# An antibody Fv against a DUF6894 family protein

The target, a DUF6894 family protein from Mesorhizobium sp. ES1-1: MARYYFDYFDSEDVPIPDTDGADLPSFHAAKNEAVKALSGLAGDIRLNGRHRVLQFTIRDDGGRELCLVSLQLEVQPL

The starting antibody Fv: VH: QVQLQESGPGLVKPSQTLSLTCTVSAYLNLIVYLWNWIRQHPGKGLEWIGYIRGSENTNYNPSLKSRVTISRDTSKNQFSLKLSSVTAADTAVYYCARFGLRYPFDSWGQGTTLTVSS VL: DIQMTQSPSSLSASVGDRVTITCRASQNIGSYLAWYQQKPGKVPKPLIYSASRLQSGVPSRFSGSGSGTDFTLTISSLQPEDVATYFCHQAYSSPWTFGAGTKLELK

Predicted structure:
């Protein structure tokens, strides 16, 4: 078990830091949780332009940024 | 849209433990959502009690921390509040609510009234 | 703990009036402020998040402004259905705290 922090970024909103964190069995589990959360959020996306990014930065208990998990939506006019 | 519904006794005697349950229409295991208890005293504002996260991490209002336990039962899609040693000051409407990413407290239950009466 | 001071505590206004409600945080909370509307006997309903962003389905006469410590909810032209109590809420740090509310009534 280790504590991981999931800082949220939405390209159309202010960043939301995770101040409390979540206890998870591994970094692999933390990545899977971020993917699961982004997949769930994707169903509620409304696009105010051609581009939207939803993202988590995963941090460890020492404050080290371990990875970014991103979901990008783009609508291109033809 | 997630739906939340509180259930509990309505009336509790002083010094007893209040036990409330919130039933949720979706699974509680997404760690990005916080599952909260909030109360509103008669004619007054809202007070945050605490939350439980999908990872089972809890965070409690320091003013209540010594008396509060929030737990979850994923098999029933429920999370629960226990508040020990209640007094008349704990009389309030109790809400369960989800703290969302875009909209803080984006889904609320209907509320359940607790009266503490001798 | 971050204290949220809301003013006025109550307010009477006429239909069509511009209404302004303020909220002051005891420390800088960036833009992590939300506004809620609560009608008698009803659950709180979100209006504004991130200080200035309108919740879906909220009429455009509602707006929010401010950052840091000073925040304002504005109703540009009061309607009868806007009679309610309004709360601000900081979403910056735990414990999350609410303003005491502003009760809005019709004259």

The site spans a helical face (Glu33, Lys36, Ala37, Gly40, Leu41, Asp44), strand residues (Phe6, Tyr8, Ala22 to Leu24, Phe56) and an acidic loop running from Glu12 to Gly21. Antibody residues carry H: or L: for the heavy or light chain and are numbered sequentially along it; target residues have no prefix.

Every structure and outcome here is a computational prediction, with no assay behind it. Each round alters the working design, meaning the best so far, and is compared with it.

## CDR-H1 and the helical face

Round 1 makes H:L30W, replacing a leucine that rests against Lys36. Is the variant predicted to be worse at binding? No, it is equivalent, and the leucine stays. The tryptophan reaches Ala22, Leu24 and Glu33, hydrogen bonding to the last, but H:Arg53 and H:Asn57 each give up a hydrogen bond. Gains and losses probably cancel.

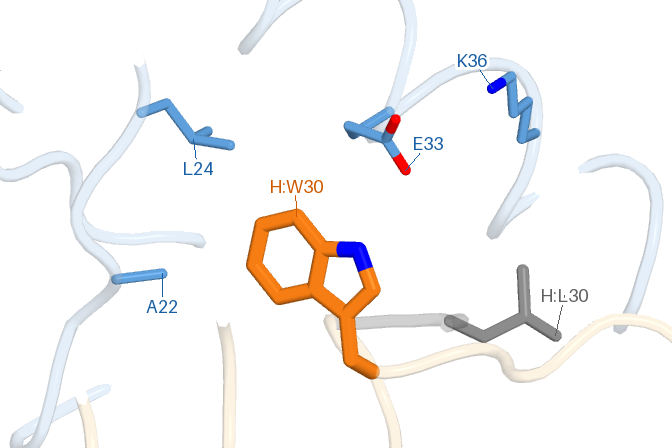
H:L30W near Ala22, Leu24, Glu33 and Lys36, with the old side chain gray, the new one orange and target residues blue. Throughout, dashed lines are the polar contacts of just the one model drawn; the description keeps to bonds found in a majority of the models.

Round 2 tries H:I31H/H:N57Q. The isoleucine lies against Phe6 and Glu33, while the asparagine touches Ala22 and hydrogen bonds to Asp23. Would ordering this pair give a better binder? No, a worse one is predicted, and both are dropped. The model cannot place the antibody reliably. Histidine may be too polar beside Phe6, or glutamine too long for Asp23, but the effects cannot be separated.

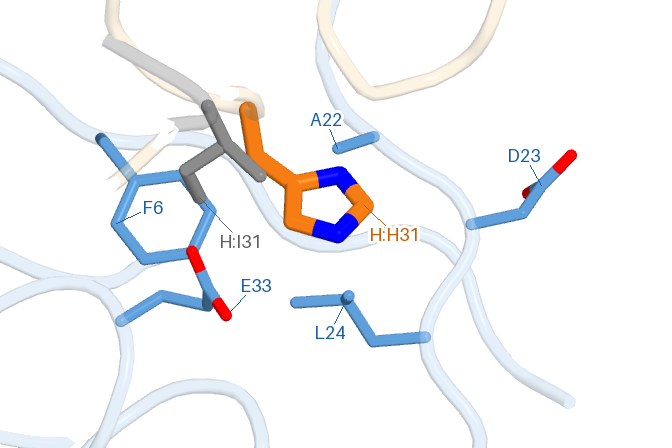
H:I31H with Phe6, Ala22, Leu24 and Glu33.

Round 3 combines H:I31L/L:Y32M. Besides the isoleucine beside Phe6, this changes a tyrosine that covers Pro17 and hydrogen bonds to the Pro15 backbone. Does predicted binding go down? Yes, it drops, so neither is kept. Again no dependable complex emerges. Leucine branches differently and methionine lacks tyrosine's ring and hydroxyl, so either could be responsible.

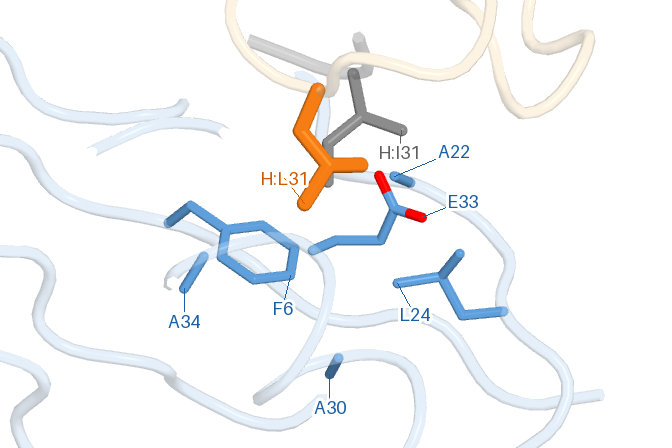
H:I31L with Phe6, Ala22, Leu24 and Glu33.

Round 4 applies H:L30S to the leucine on Lys36. Is it worth pursuing? No, it is expected to bind worse, and its placement is uncertain. Since leucine and tryptophan both serve here, the position seems to need nonpolar bulk that serine lacks.

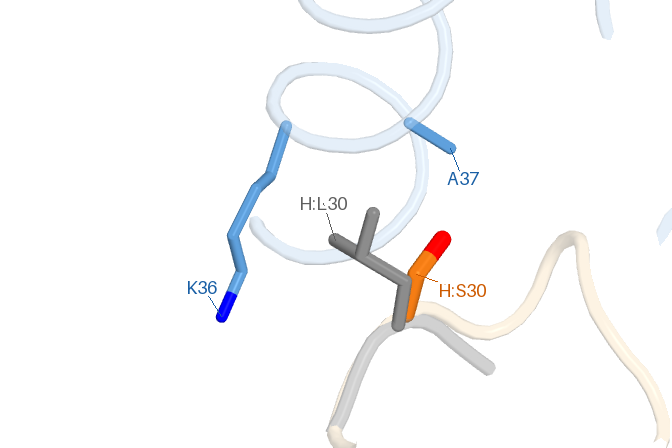
H:L30S beside Lys36 and Ala37.

## The acidic loop and the patch around Tyr8

Round 5 makes H:L34R at a CDR-H1 leucine with no consistent target contact. Is predicted binding up, down or flat? Up, by a large margin, and the variant becomes the working design. The arginine forms salt bridges with Asp18 and Asp20, and H:Arg53 now pairs with Asp20 too. A long, positive side chain apparently turns an idle position into a partner for the loop's clustered carboxylates.

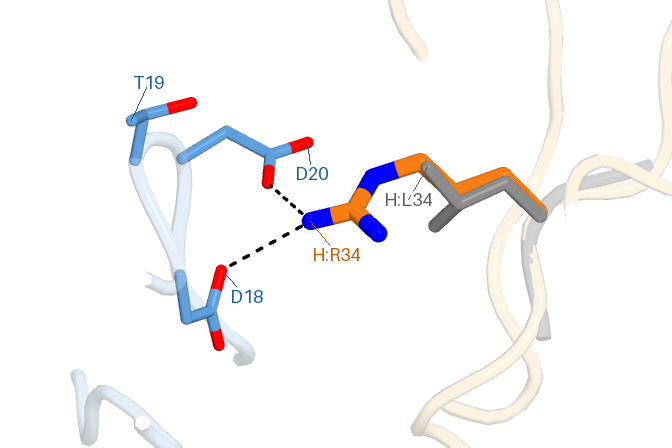
H:L34R with Asp18, Thr19 and Asp20.

Round 6 tries H:L101D/L:S50R. The CDR-H3 leucine sits against Tyr8, Leu41 and Phe56, and the CDR-L2 serine only grazes Val14. Does the pair bring about stronger predicted binding? Yes, and both are carried forward. The aspartate keeps only Tyr8, while L:Arg50 hydrogen bonds to the Pro15 backbone. CDR-H1 gains contacts along the helix: H:Asn29 with Lys36, H:Leu30 with Gly40 and H:Tyr33 with Leu41. These may outweigh the lost packing, though this round cannot credit either substitution alone.

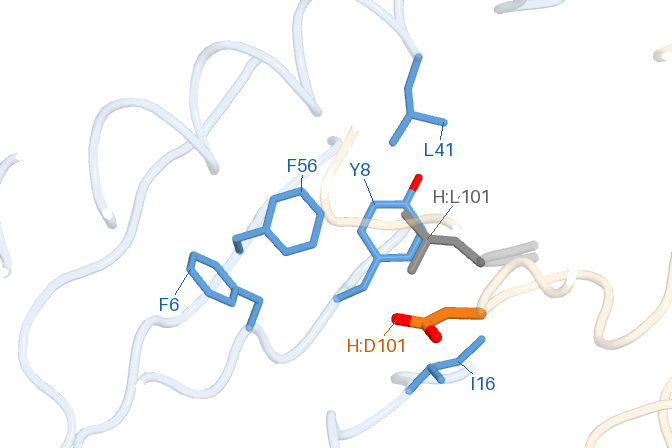
H:L101D among Tyr8, Ile16, Leu41 and Phe56.

Round 7 applies H:N57G to the CDR-H2 asparagine, which touches Ala22 and Asp23 and hydrogen bonds to the latter's backbone. Is the variant worse at binding? Yes, far worse in the prediction, and it is discarded. No trustworthy arrangement is found. Glycine removes the side chain that meets this strand and may also loosen CDR-H2.

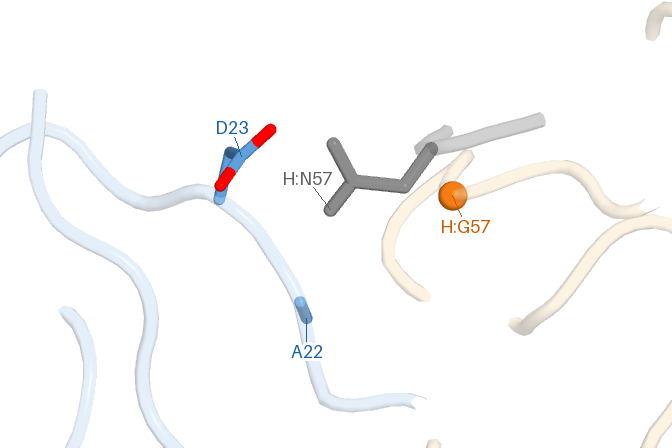
H:N57G beside Ala22 and Asp23.

Round 8 makes H:D101L, exchanging the aspartate on Tyr8 for the original leucine while retaining L:Arg50. Would ordering it give a better binder? No, the model expects a worse one, so the aspartate stays. Leucine recovers Leu41 and Phe56, but CDR-H1's new helix contacts disappear. The aspartate therefore helps in this background, perhaps by leaving CDR-H1 room to settle.

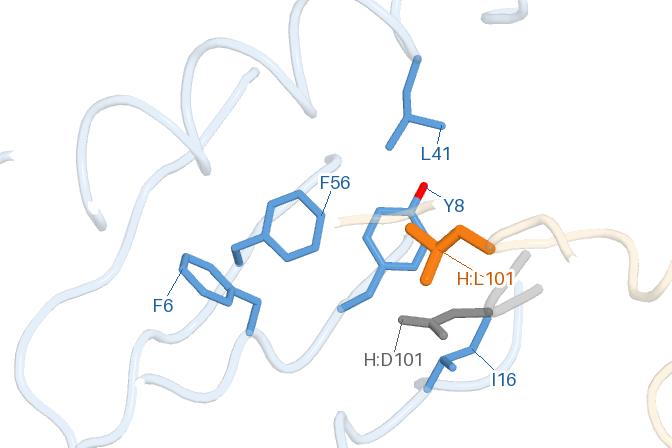
H:D101L among Tyr8, Ile16, Leu41 and Phe56.

Round 9 tries H:D101R on the same aspartate against Tyr8. Does predicted binding go down? No, it goes up, and arginine joins the working design. It hydrogen bonds to Tyr8 and lies against both Tyr8 and Leu41, which H:Leu30 now reaches too. Both charges beat leucine, so charge sign alone is no explanation. A polar tip seems to suit the position, with arginine adding a long stem for packing.

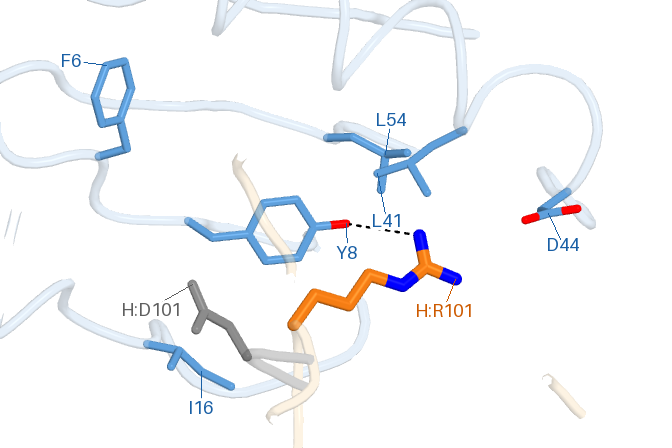
H:D101R with Tyr8, Ile16, Leu41 and Asp44.

Round 10 applies H:R34N to the arginine currently paired with Asp18. Is it worth pursuing? No, it is predicted to bind far worse and is set aside. Asparagine makes no lasting contact, and the bond between H:Arg101 and Tyr8 also goes. Like leucine, it is neutral and shorter than arginine, which suggests that reach and positive charge matter here.

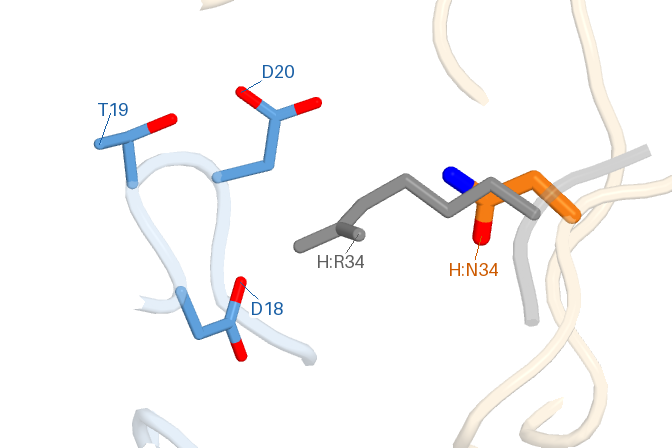
H:R34N with Asp18, Thr19 and Asp20.

## Contacts along the loop and at Leu41

Round 11 makes H:R53K. This CDR-H2 arginine forms a salt bridge with Asp18 and hydrogen bonds to the Gly21 backbone. Is predicted binding up, down or flat? Down, steeply, so the arginine stays. The model finds no convincing fit. Lysine preserves the charge, but its single amino group probably cannot serve both partners as the broad guanidinium group does.

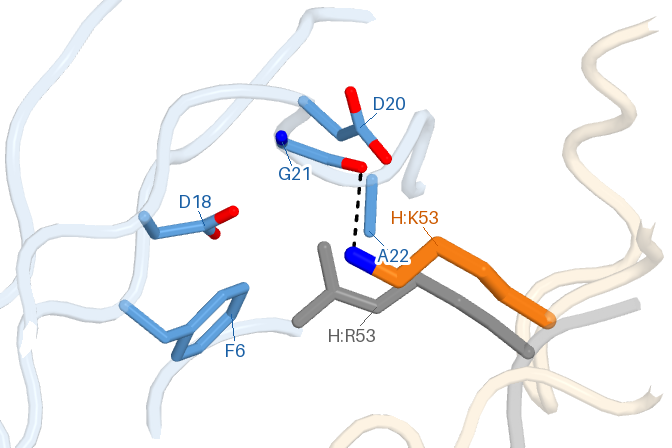
H:R53K with Asp18, Asp20, Gly21 and Ala22.

Round 12 tries H:R53H at the same link to Asp18 and Gly21. Does stronger binding result? No, predicted binding weakens, and histidine is not adopted. It merely brushes Ala22, probably being too short and too weakly charged to replace arginine. The contacts do not explain why it costs less than lysine.

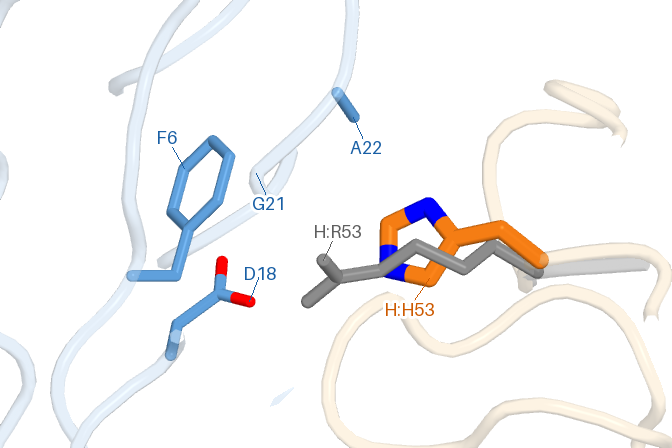
H:R53H with Phe6, Asp18, Gly21 and Ala22.

Round 13 applies H:Y33P to the CDR-H1 tyrosine lying on Leu41. Is the variant worse at binding? Yes, it is computed to be much worse and is dropped. Its position on the target is unresolved. Proline removes the aromatic ring and constrains the backbone, which might disturb the neighboring H:Arg34.

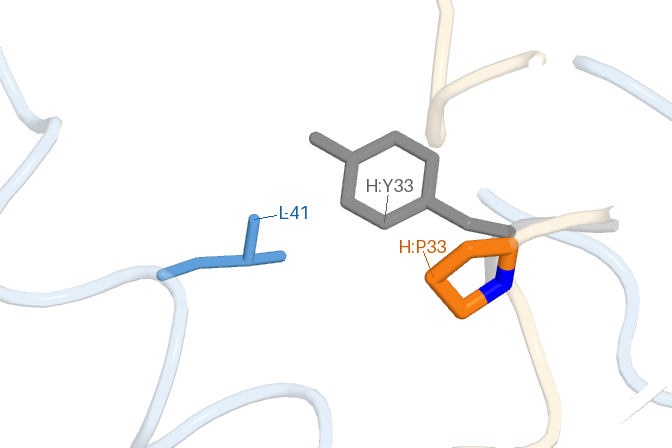
H:Y33P beside Leu41.

Round 14 makes L:R53F at a CDR-L2 arginine that now touches Val14. Would ordering it give a better binder? No, an equivalent one is predicted, and the working design stands. Phenylalanine touches Val14 too, while hydrogen bonds elsewhere are traded. Either side chain apparently offers enough nonpolar surface, and the charge seems dispensable.

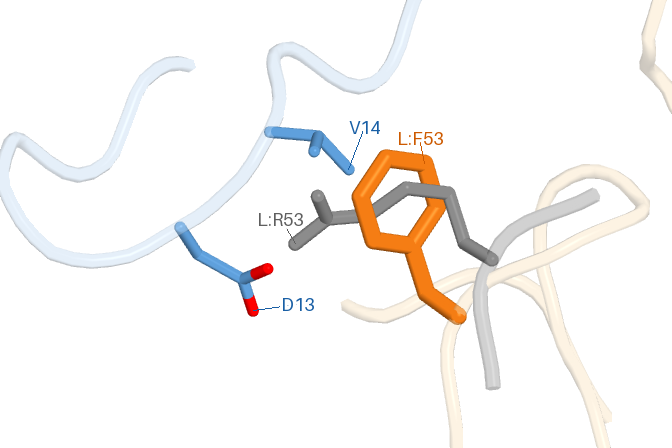
L:R53F beside Asp13 and Val14.

Round 15 tries H:Y51R, replacing a tyrosine that hydrogen bonds to Asp20. Does predicted binding go down? Yes, it drops, and the tyrosine remains. The arginine does pair with Asp20 and bond to the Gly21 backbone, but H:Tyr27 loses Asp44 and H:Leu30 loses Leu41. With H:Arg34 and H:Arg53 already at this loop, another positive charge may crowd the site.

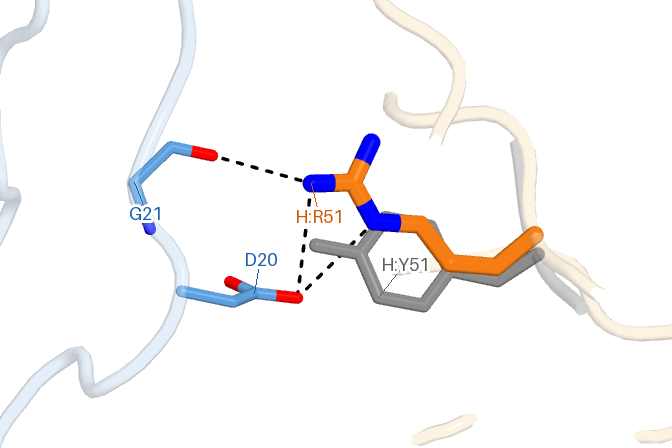
H:Y51R beside Asp20 and Gly21.

Round 16 applies H:Y33L to the tyrosine on Leu41. Is it worth pursuing? No, it is expected to bind far worse and is left behind. Leucine holds no regular contact, and H:Tyr27 and H:Leu30 lose their contacts with Asp44 and Leu41. Taken with proline, this suggests that the tyrosine's ring helps organize CDR-H1.

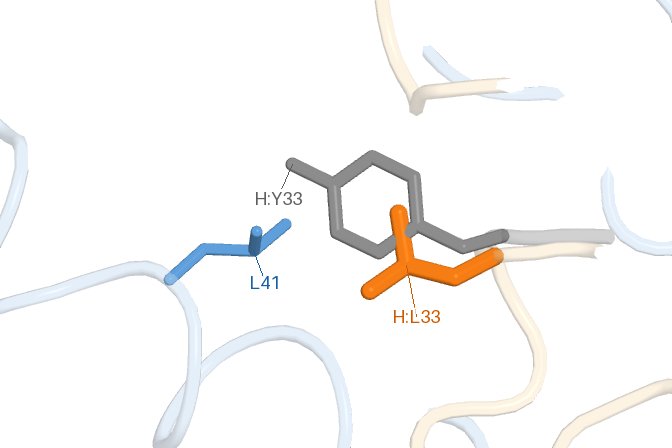
H:Y33L beside Leu41.

## Loop positions outside the contact surface

Round 17 makes H:P104I at a CDR-H3 proline that has no stable contact with the target. Is predicted binding up, down or flat? Up, and isoleucine enters the working design. It also stays clear of the target, but its neighbor H:Tyr103 now meets Ile16 and hydrogen bonds to Asp18, and H:Arg53 regains Asp20. Removing proline's constraint may let CDR-H3 fit better. Several helix contacts lapse, including that of H:Tyr33 with Leu41, so that tyrosine's value probably goes beyond direct packing.

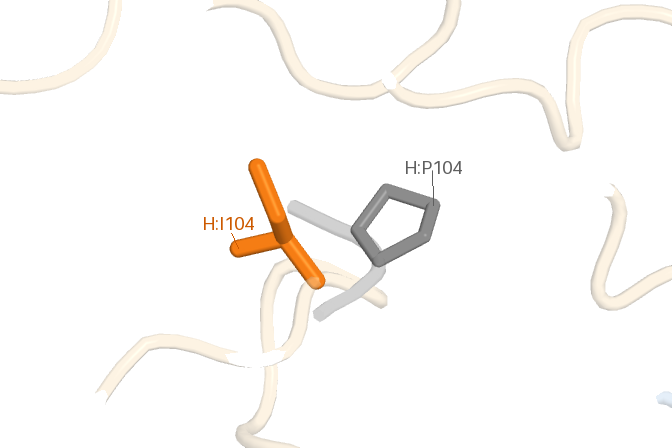
H:P104I, with no target residue close enough to be drawn.

Round 18 tries H:L28A at a CDR-H1 leucine without a persistent target contact. Does it bring about stronger binding? No, predicted binding roughly matches the working design, which is retained. Alanine makes no steady contact either, and H:Ile31 merely loses Glu33. This side chain seems to contribute little.

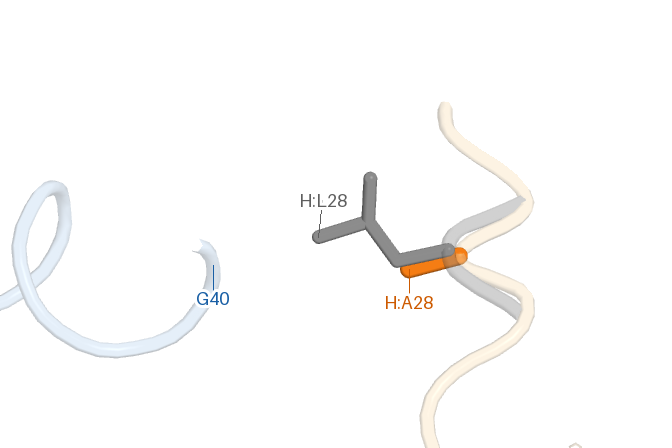
H:L28A near Gly40.

## The interface as a whole

The best design is the one from round 17, carrying H:L34R/H:L101R/H:P104I/L:S50R. It is predicted to bind far better than the starting Fv, with a confidently modelled interface.

Its sequences are: VH: QVQLQESGPGLVKPSQTLSLTCTVSAYLNLIVYRWNWIRQHPGKGLEWIGYIRGSENTNYNPSLKSRVTISRDTSKNQFSLKLSSVTAADTAVYYCARFGRRYIFDSWGQGTTLTVSS VL: DIQMTQSPSSLSASVGDRVTITCRASQNIGSYLAWYQQKPGKVPKPLIYRASRLQSGVPSRFSGSGSGTDFTLTISSLQPEDVATYFCHQAYSSPWTFGAGTKLELK

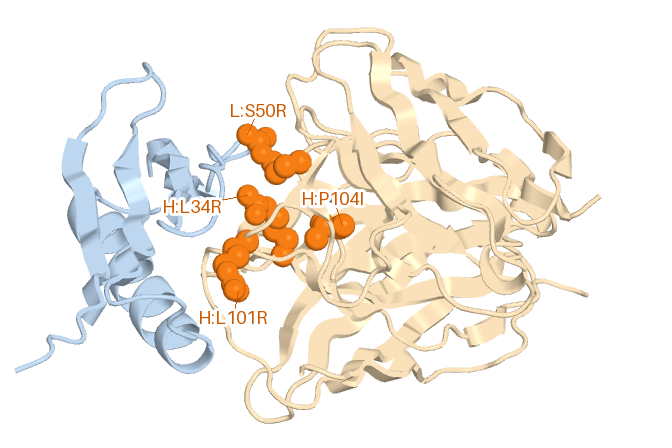
The whole final complex, with the target pale blue, the binder pale orange and side chains that differ from the start as orange spheres.

The predictions favor arginines at H:34 and H:53 to engage Asp18 and Asp20, supported by the neutral hydrogen bond of H:Tyr51 and by H:Asn57 at Asp23. At Tyr8 and Leu41 they favor a long side chain with a polar tip, H:Arg101. CDR-H1 does best with nonpolar bulk at H:30 and tyrosine at H:33, and isoleucine at H:104 appears to help H:Tyr103 reach the acidic loop. H:Ile31, L:Tyr32 and L:Arg50 also contact the target, though none is tested alone, while H:28 and L:53 tolerate the substitutions tried.

The predictions argue against replacing H:Arg34 or H:Arg53, even with lysine at the latter, adding another arginine at H:51, shrinking H:30 or H:57, removing the H:33 ring, or putting leucine at H:101.